Substitutions in a minibinder against a chicken class I histocompatibility antigen

The target is the Ig-like C1-type domain of the class I histocompatibility antigen F10 alpha chain from Gallus gallus.

Target sequence: PEVRVWGKEADGILTLSCRAHGFYPRPIVVSWLKDGAVRGQDAHSGGIVPNGDGTYHTWVTIDAQPGDGDKYQCRVEHASLPQPGLYSWE

Starting binder sequence: GKEKEFILTEGDKNGRPLEWDSRLRAELTDSGRVRMSERNVLVADPSRVLSMTYTVSRDQAVEQAKDLVQDDALREEVIRAIRELQ

All structures here are computed models, and the binding outcomes are predictions drawn from them rather than measurements.

Q: Binder Ser51, on strand 4, grazes target Val29. Suppose Ser51Pro were present. Would the design be predicted to bind more poorly?

A: Yes, and the starting design remains the current lead. The variant has no reliable modelled pose. Proline lacks a backbone NH and probably distorts the strand.

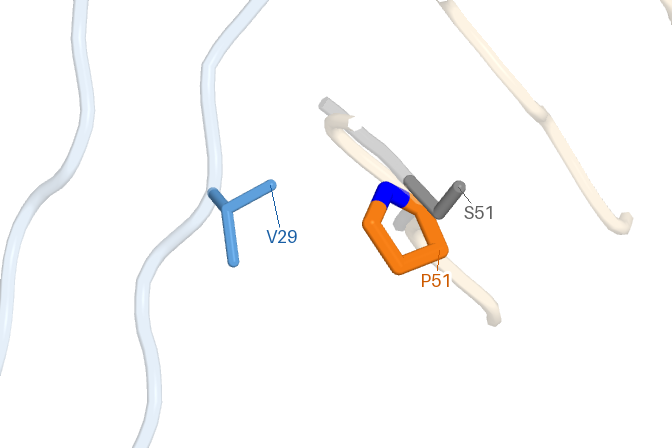
Ser51Pro beside target Val29, with the old side chain gray, the new one orange and the target residue blue. The close-ups each come from a single predicted structure, whose polar contacts are dashed; the text goes by what most predictions agree on, which may be fewer bonds.

Q: Binder Asp67, on helix 1, lightly contacts target Arg26 and Pro50. Does Asp67Phe impair predicted binding?

A: No, predicted binding is left intact, and the substitution is not kept. Phe67 rests against target Pro50. Binder Arg35 and Thr53 gain contacts with target Asp42, while binder Leu50 loses target Glu77, so the changes may cancel.

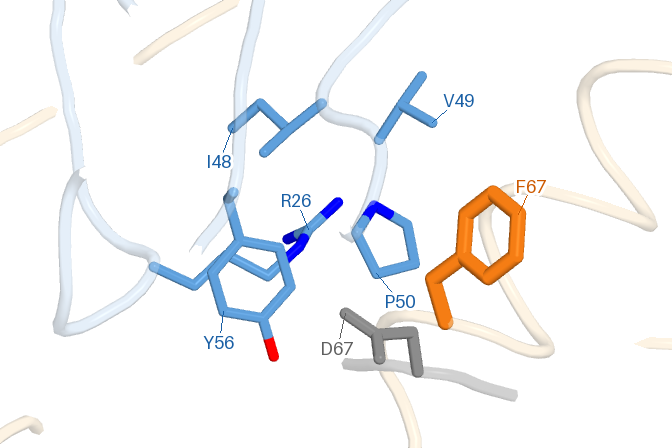
Asp67Phe with target Arg26, Ile48, Val49, Pro50 and Tyr56.

Q: On binder strand 3, Glu38 forms a salt bridge with target Arg26, and Asn40 lies against target Pro27. If Glu38Gln and Asn40Phe were the only differences from the current lead, would predicted binding remain the same?

A: No, it is predicted to decrease, and both are dropped. No dependable complex emerges. Losing the charge pair or crowding target Pro27 could be responsible.

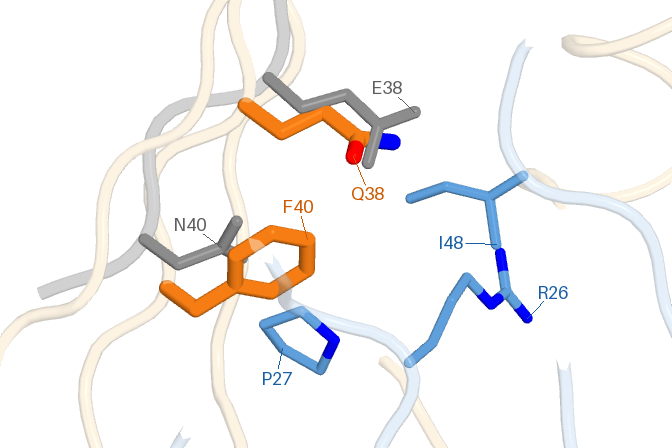
Glu38Gln and Asn40Phe with target Arg26, Pro27 and Ile48.

Q: Binder Leu68, on helix 1, leans on target Arg26. Is it correct to say that the Leu68Gln variant outperforms the current lead?

A: No, predicted performance is on par, and Leu68 stays. Glutamine still meets target Arg26, which may suffice, although binder Gln64 loses its hydrogen bonds to that arginine and the target Ile48 backbone.

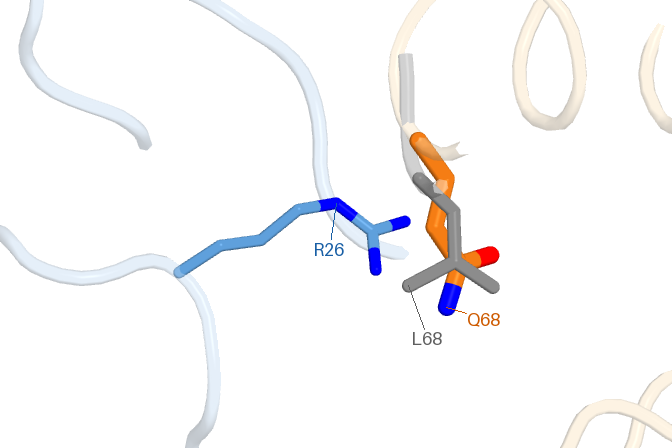
Leu68Gln with target Arg26.

Q: Binder Trp20, on strand 2, contacts target Pro27, while binder Leu50, on strand 4, contacts target Pro27, Val29 and Glu77. Do Trp20Met and Leu50Val together make a better or a worse binder?

A: A worse one is predicted, so neither is kept. The variant cannot be placed on the target with confidence. Both side chains shrink, perhaps leaving target Pro27 poorly covered.

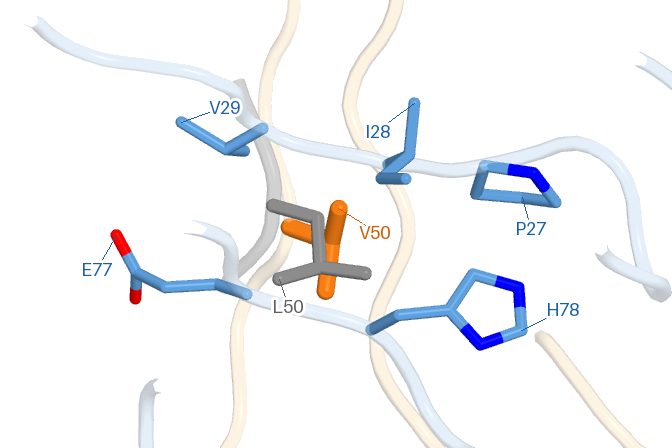
Leu50Val with target Pro27, Ile28, Val29, Glu77 and His78.

Q: Binder Gln64, on helix 1, touches target Gly47 and hydrogen bonds to target Arg26 and the Ile48 backbone. Binder Asp67 grazes target Arg26 and Pro50. What are Gln64Glu and Asp67Met likely to do to binding?

A: They are predicted to diminish it, and both are discarded. The bound position is uncertain. Glutamate cannot donate hydrogen bonds as glutamine does, which may matter, but the methionine could also contribute.

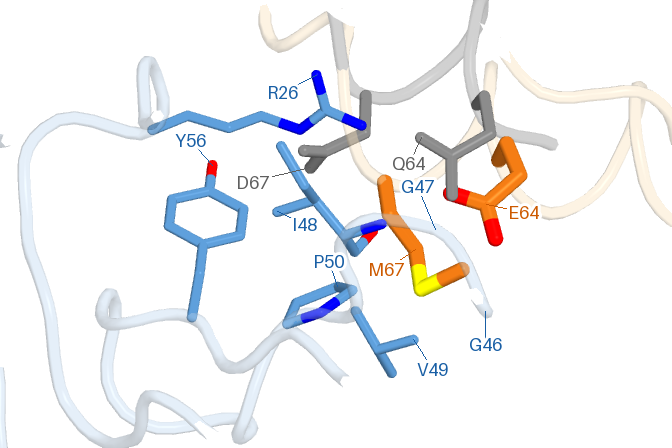
Gln64Glu and Asp67Met with target Arg26, Gly46 through Pro50, and Tyr56.

Q: Binder Glu19, on strand 2, brushes target Pro25, and binder Thr55, on strand 4, brushes target Ser45. Suppose Glu19Asn and Thr55Gln were present. Would this be a poorer binder?

A: Yes, a poorer one is predicted, and the current lead stands. There is no reliable pose, which such faint original contacts do not explain. The strands may be less stable, since threonine suits sheets and asparagine often does not.

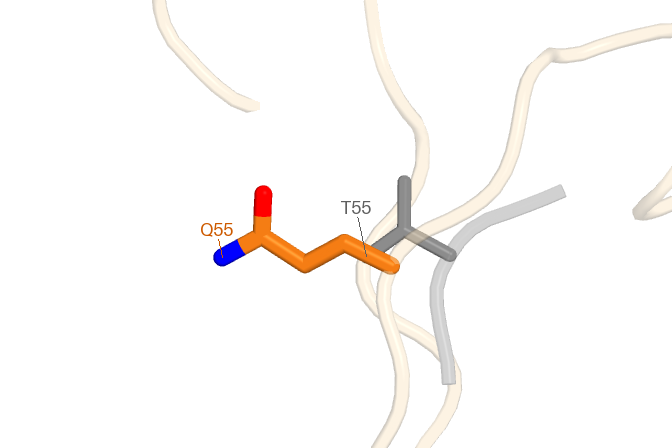
Thr55Gln, with no target residue near enough to draw.

Q: Binder Trp20, on strand 2, rests on target Pro27. Does Trp20Phe impair binding?

A: No, it slightly improves predicted binding, and this variant becomes the current lead. Phe20 contacts both target Pro25 and Pro27. Aromatic faces pair well with proline rings, and the smaller ring may fit this pair more easily.

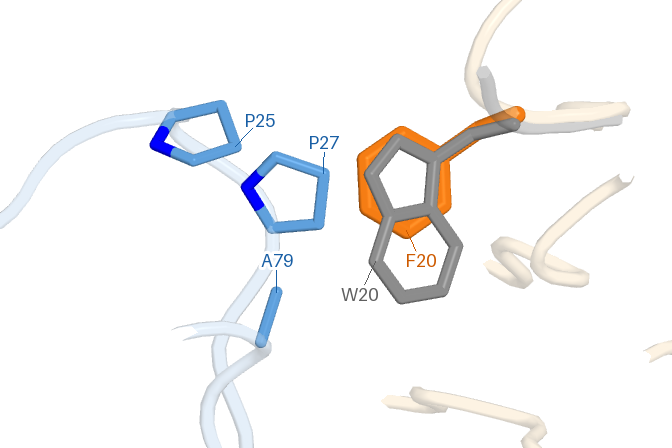
Trp20Phe with target Pro25, Pro27 and Ala79.

Q: Binder Leu50, on strand 4, sits against target Pro27, Val29 and Glu77. If Leu50Tyr were the only difference from the current lead, would binding remain the same?

A: No, predicted binding increases, and Tyr50 is carried forward. It keeps those contacts, adds target Ile28, His78 and Ala79, and hydrogen bonds to that alanine's backbone. The larger side chain probably spans a patch that leucine only partly covers.

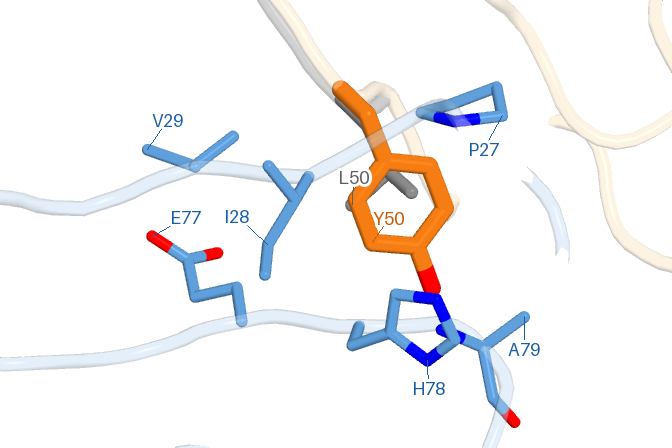
Leu50Tyr with target Pro27, Ile28, Val29, Glu77, His78 and Ala79.

Q: In the current lead, Asp67 on binder helix 1 lies against target Pro50. Is it correct to say that the Asp67Ser variant outperforms the current lead?

A: No, predicted binding is on par, and the variant is set aside. Ser67 trades that contact for a hydrogen bond to target Arg26, and binder Gln64 loses its packing against target Ile48. The exchange appears roughly even.

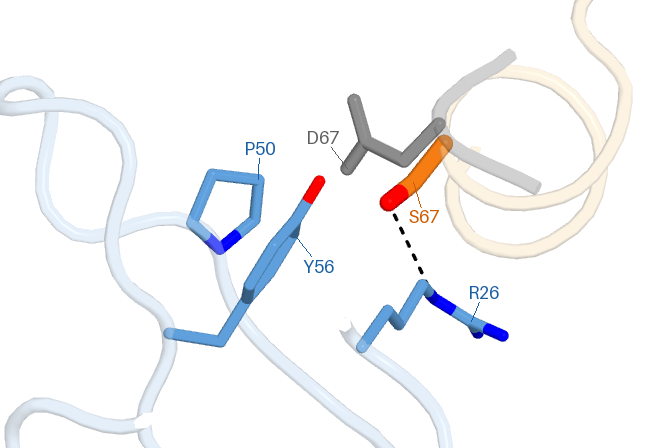
Asp67Ser with target Arg26, Pro50 and Tyr56.

Q: Thr55 on binder strand 4 grazes target Ser45. Gln64 on the binder helix contacts target Gly47 and Ile48, with hydrogen bonds to target Arg26 and the Ile48 backbone. Do Thr55Leu and Gln64Tyr make a better or a worse binder?

A: A worse one is predicted, and neither is retained. Leu55 still only grazes target Ser45. Tyr64 touches target Gly47 and Val49 and replaces glutamine's hydrogen bonds with one to the target Gly46 backbone. Binder Asp67 shifts from target Pro50 to Arg26 and Tyr56, and binder Val56 loses target Gly46. The bulky ring may disturb the fit, though its effect is not isolated.

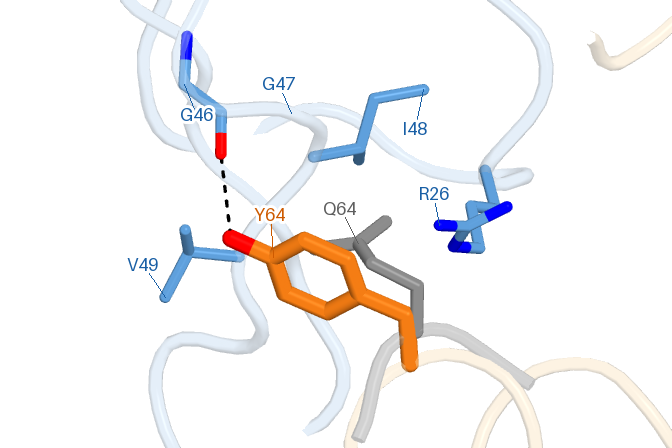
Gln64Tyr with target Arg26, Gly46, Gly47, Ile48 and Val49.

Q: Glu19 on binder strand 2 now rests on target Pro25, and Leu68 on the binder helix meets target Arg26. What are Glu19Phe and Leu68Gln likely to do to binding?

A: They are expected to diminish it, so both are dropped. Phe19 finds no lasting contact, and Gln68 scarcely reaches the arginine. Binder Leu18 and Tyr54 gain contacts, but binder Tyr50 loses its hydrogen bond, and contacts with target Gly46 and Gly47 are lost. Leu68Gln alone is neutral in the starting design, so Phe19 or the combination may be responsible.

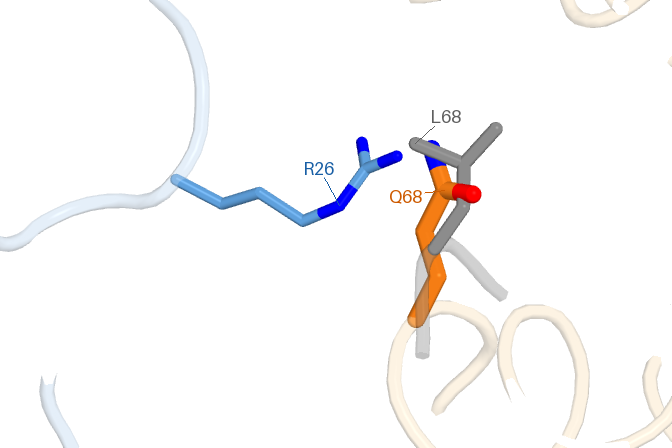
Leu68Gln beside target Arg26.

Q: Binder Tyr50, on strand 4, covers target Pro27 through Val29 and Glu77 through Ala79, hydrogen bonding to the alanine's backbone. Suppose Tyr50Phe were present. Would this be a poorer binder?

A: No, it is predicted to be about as good, and Tyr50 stays. Phenylalanine loses the hydrogen bond and the contact with target Ile28 but keeps the others, suggesting that the ring matters more than the hydroxyl.

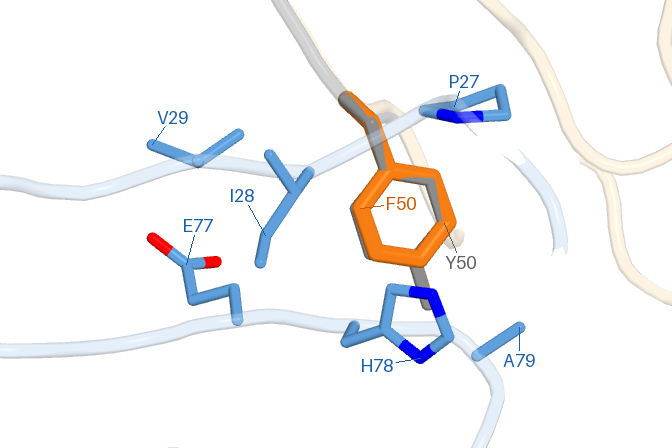
Tyr50Phe with target Pro27, Ile28, Val29, Glu77, His78 and Ala79.

Q: Binder Leu8, on strand 1, has no consistent target contact, and Asp67 on the binder helix touches target Pro50. Do Leu8Phe and Asp67Ser impair binding?

A: No, they improve predicted binding, and both enter the current lead. Phe8 also lacks consistent contact, while Ser67 hydrogen bonds to target Arg26. Binder Asp12 now touches and hydrogen bonds to target Tyr24, and binder Leu18 meets target Pro25. Since Asp67Ser alone is neutral, Phe8 probably helps indirectly, by itself or together with serine.

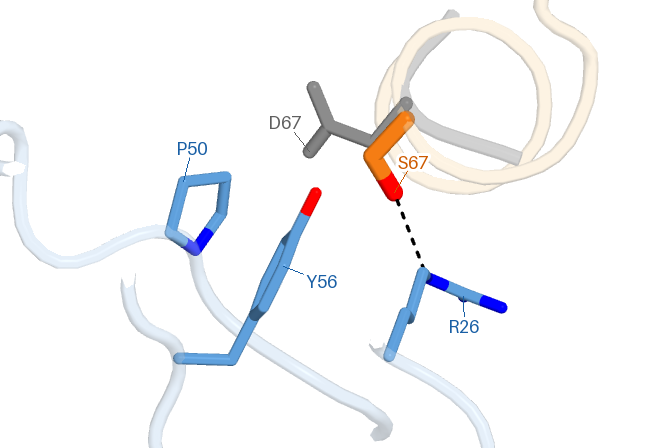
Asp67Ser beside target Arg26, Pro50 and Tyr56.

Q: Binder Val49, on strand 4, just reaches target Val29. If Val49Ile were the only difference from the current lead, would binding remain the same?

A: Yes, predicted binding is about the same, and Val49 stays. Isoleucine makes the same marginal contact, so its extra carbon seems to add little. Binder Asp12 loses its hydrogen bond to target Tyr24 without evident cost.

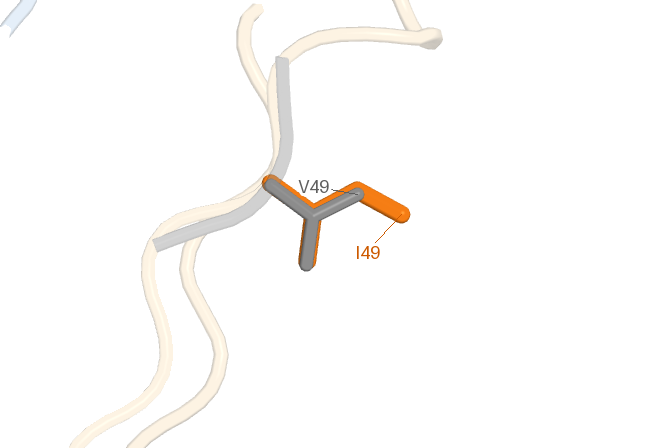
Val49Ile, with no target residue near enough to draw.

Q: Binder Asp21, on strand 2, and Ala44, in a loop, make no sustained target contact. Is it correct to say that the variant with Asp21Arg and Ala44Ser outperforms the current lead?

A: Yes, it is predicted to bind slightly better and becomes the current lead. Neither new residue engages the target consistently, so the contacts do not explain the gain, and neither substitution can be credited alone.

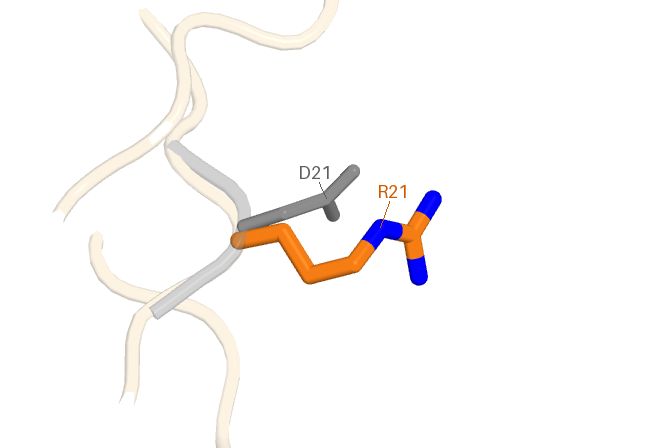
Asp21Arg, with no target residue near enough to draw.

The best design overall carries Leu8Phe, Trp20Phe, Asp21Arg, Ala44Ser, Leu50Tyr and Asp67Ser. It is predicted to bind far better than the starting design, with moderate confidence in the modelled interface.

Final binder sequence: GKEKEFIFTEGDKNGRPLEFRSRLRAELTDSGRVRMSERNVLVSDPSRVYSMTYTVSRDQAVEQAKSLVQDDALREEVIRAIRELQ

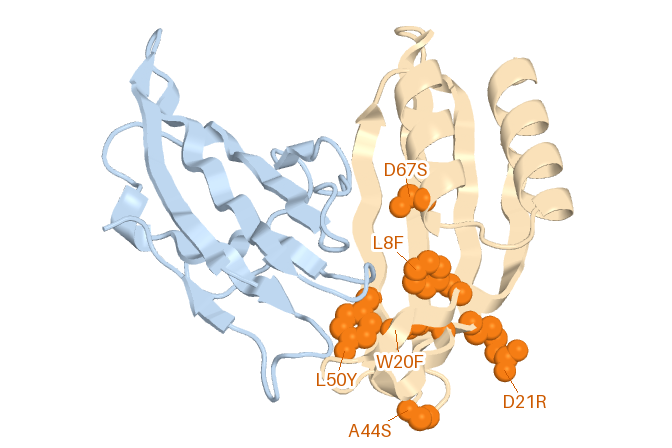
The whole final complex, with the target pale blue, the binder pale orange and the side chains that differ from the start as orange spheres.

The predictions favor aromatic rings around target Pro27. Binder position 50 suits tyrosine or phenylalanine, reaching across to target His78 and Ala79, while binder position 20 slightly prefers phenylalanine to tryptophan. Binder Leu18 and Asn40 add contacts with target Pro25 and Pro27, respectively. Along binder strand 4, Met52, Tyr54 and Val56 cover target Ser45 through Ile48, and binder Arg48 hydrogen bonds to the target Leu81 backbone, though no variant tests these strand 4 residues.

Around target Arg26, the favored design has acidic Glu38, hydrogen-bonding Gln64 and Ser67, and nonpolar Leu68, with binder positions 67 and 68 tolerating some variety. Away from the interface, the predictions favor binder Phe8 alongside Ser67 and, slightly, Arg21 with Ser44. They argue against proline at binder position 51. Less certainly, because the evidence comes from paired substitutions, they also disfavor smaller nonaromatic side chains at binder positions 20 and 50, neutralizing Glu38 while enlarging Asn40, and replacing Glu19, Thr55 or Gln64.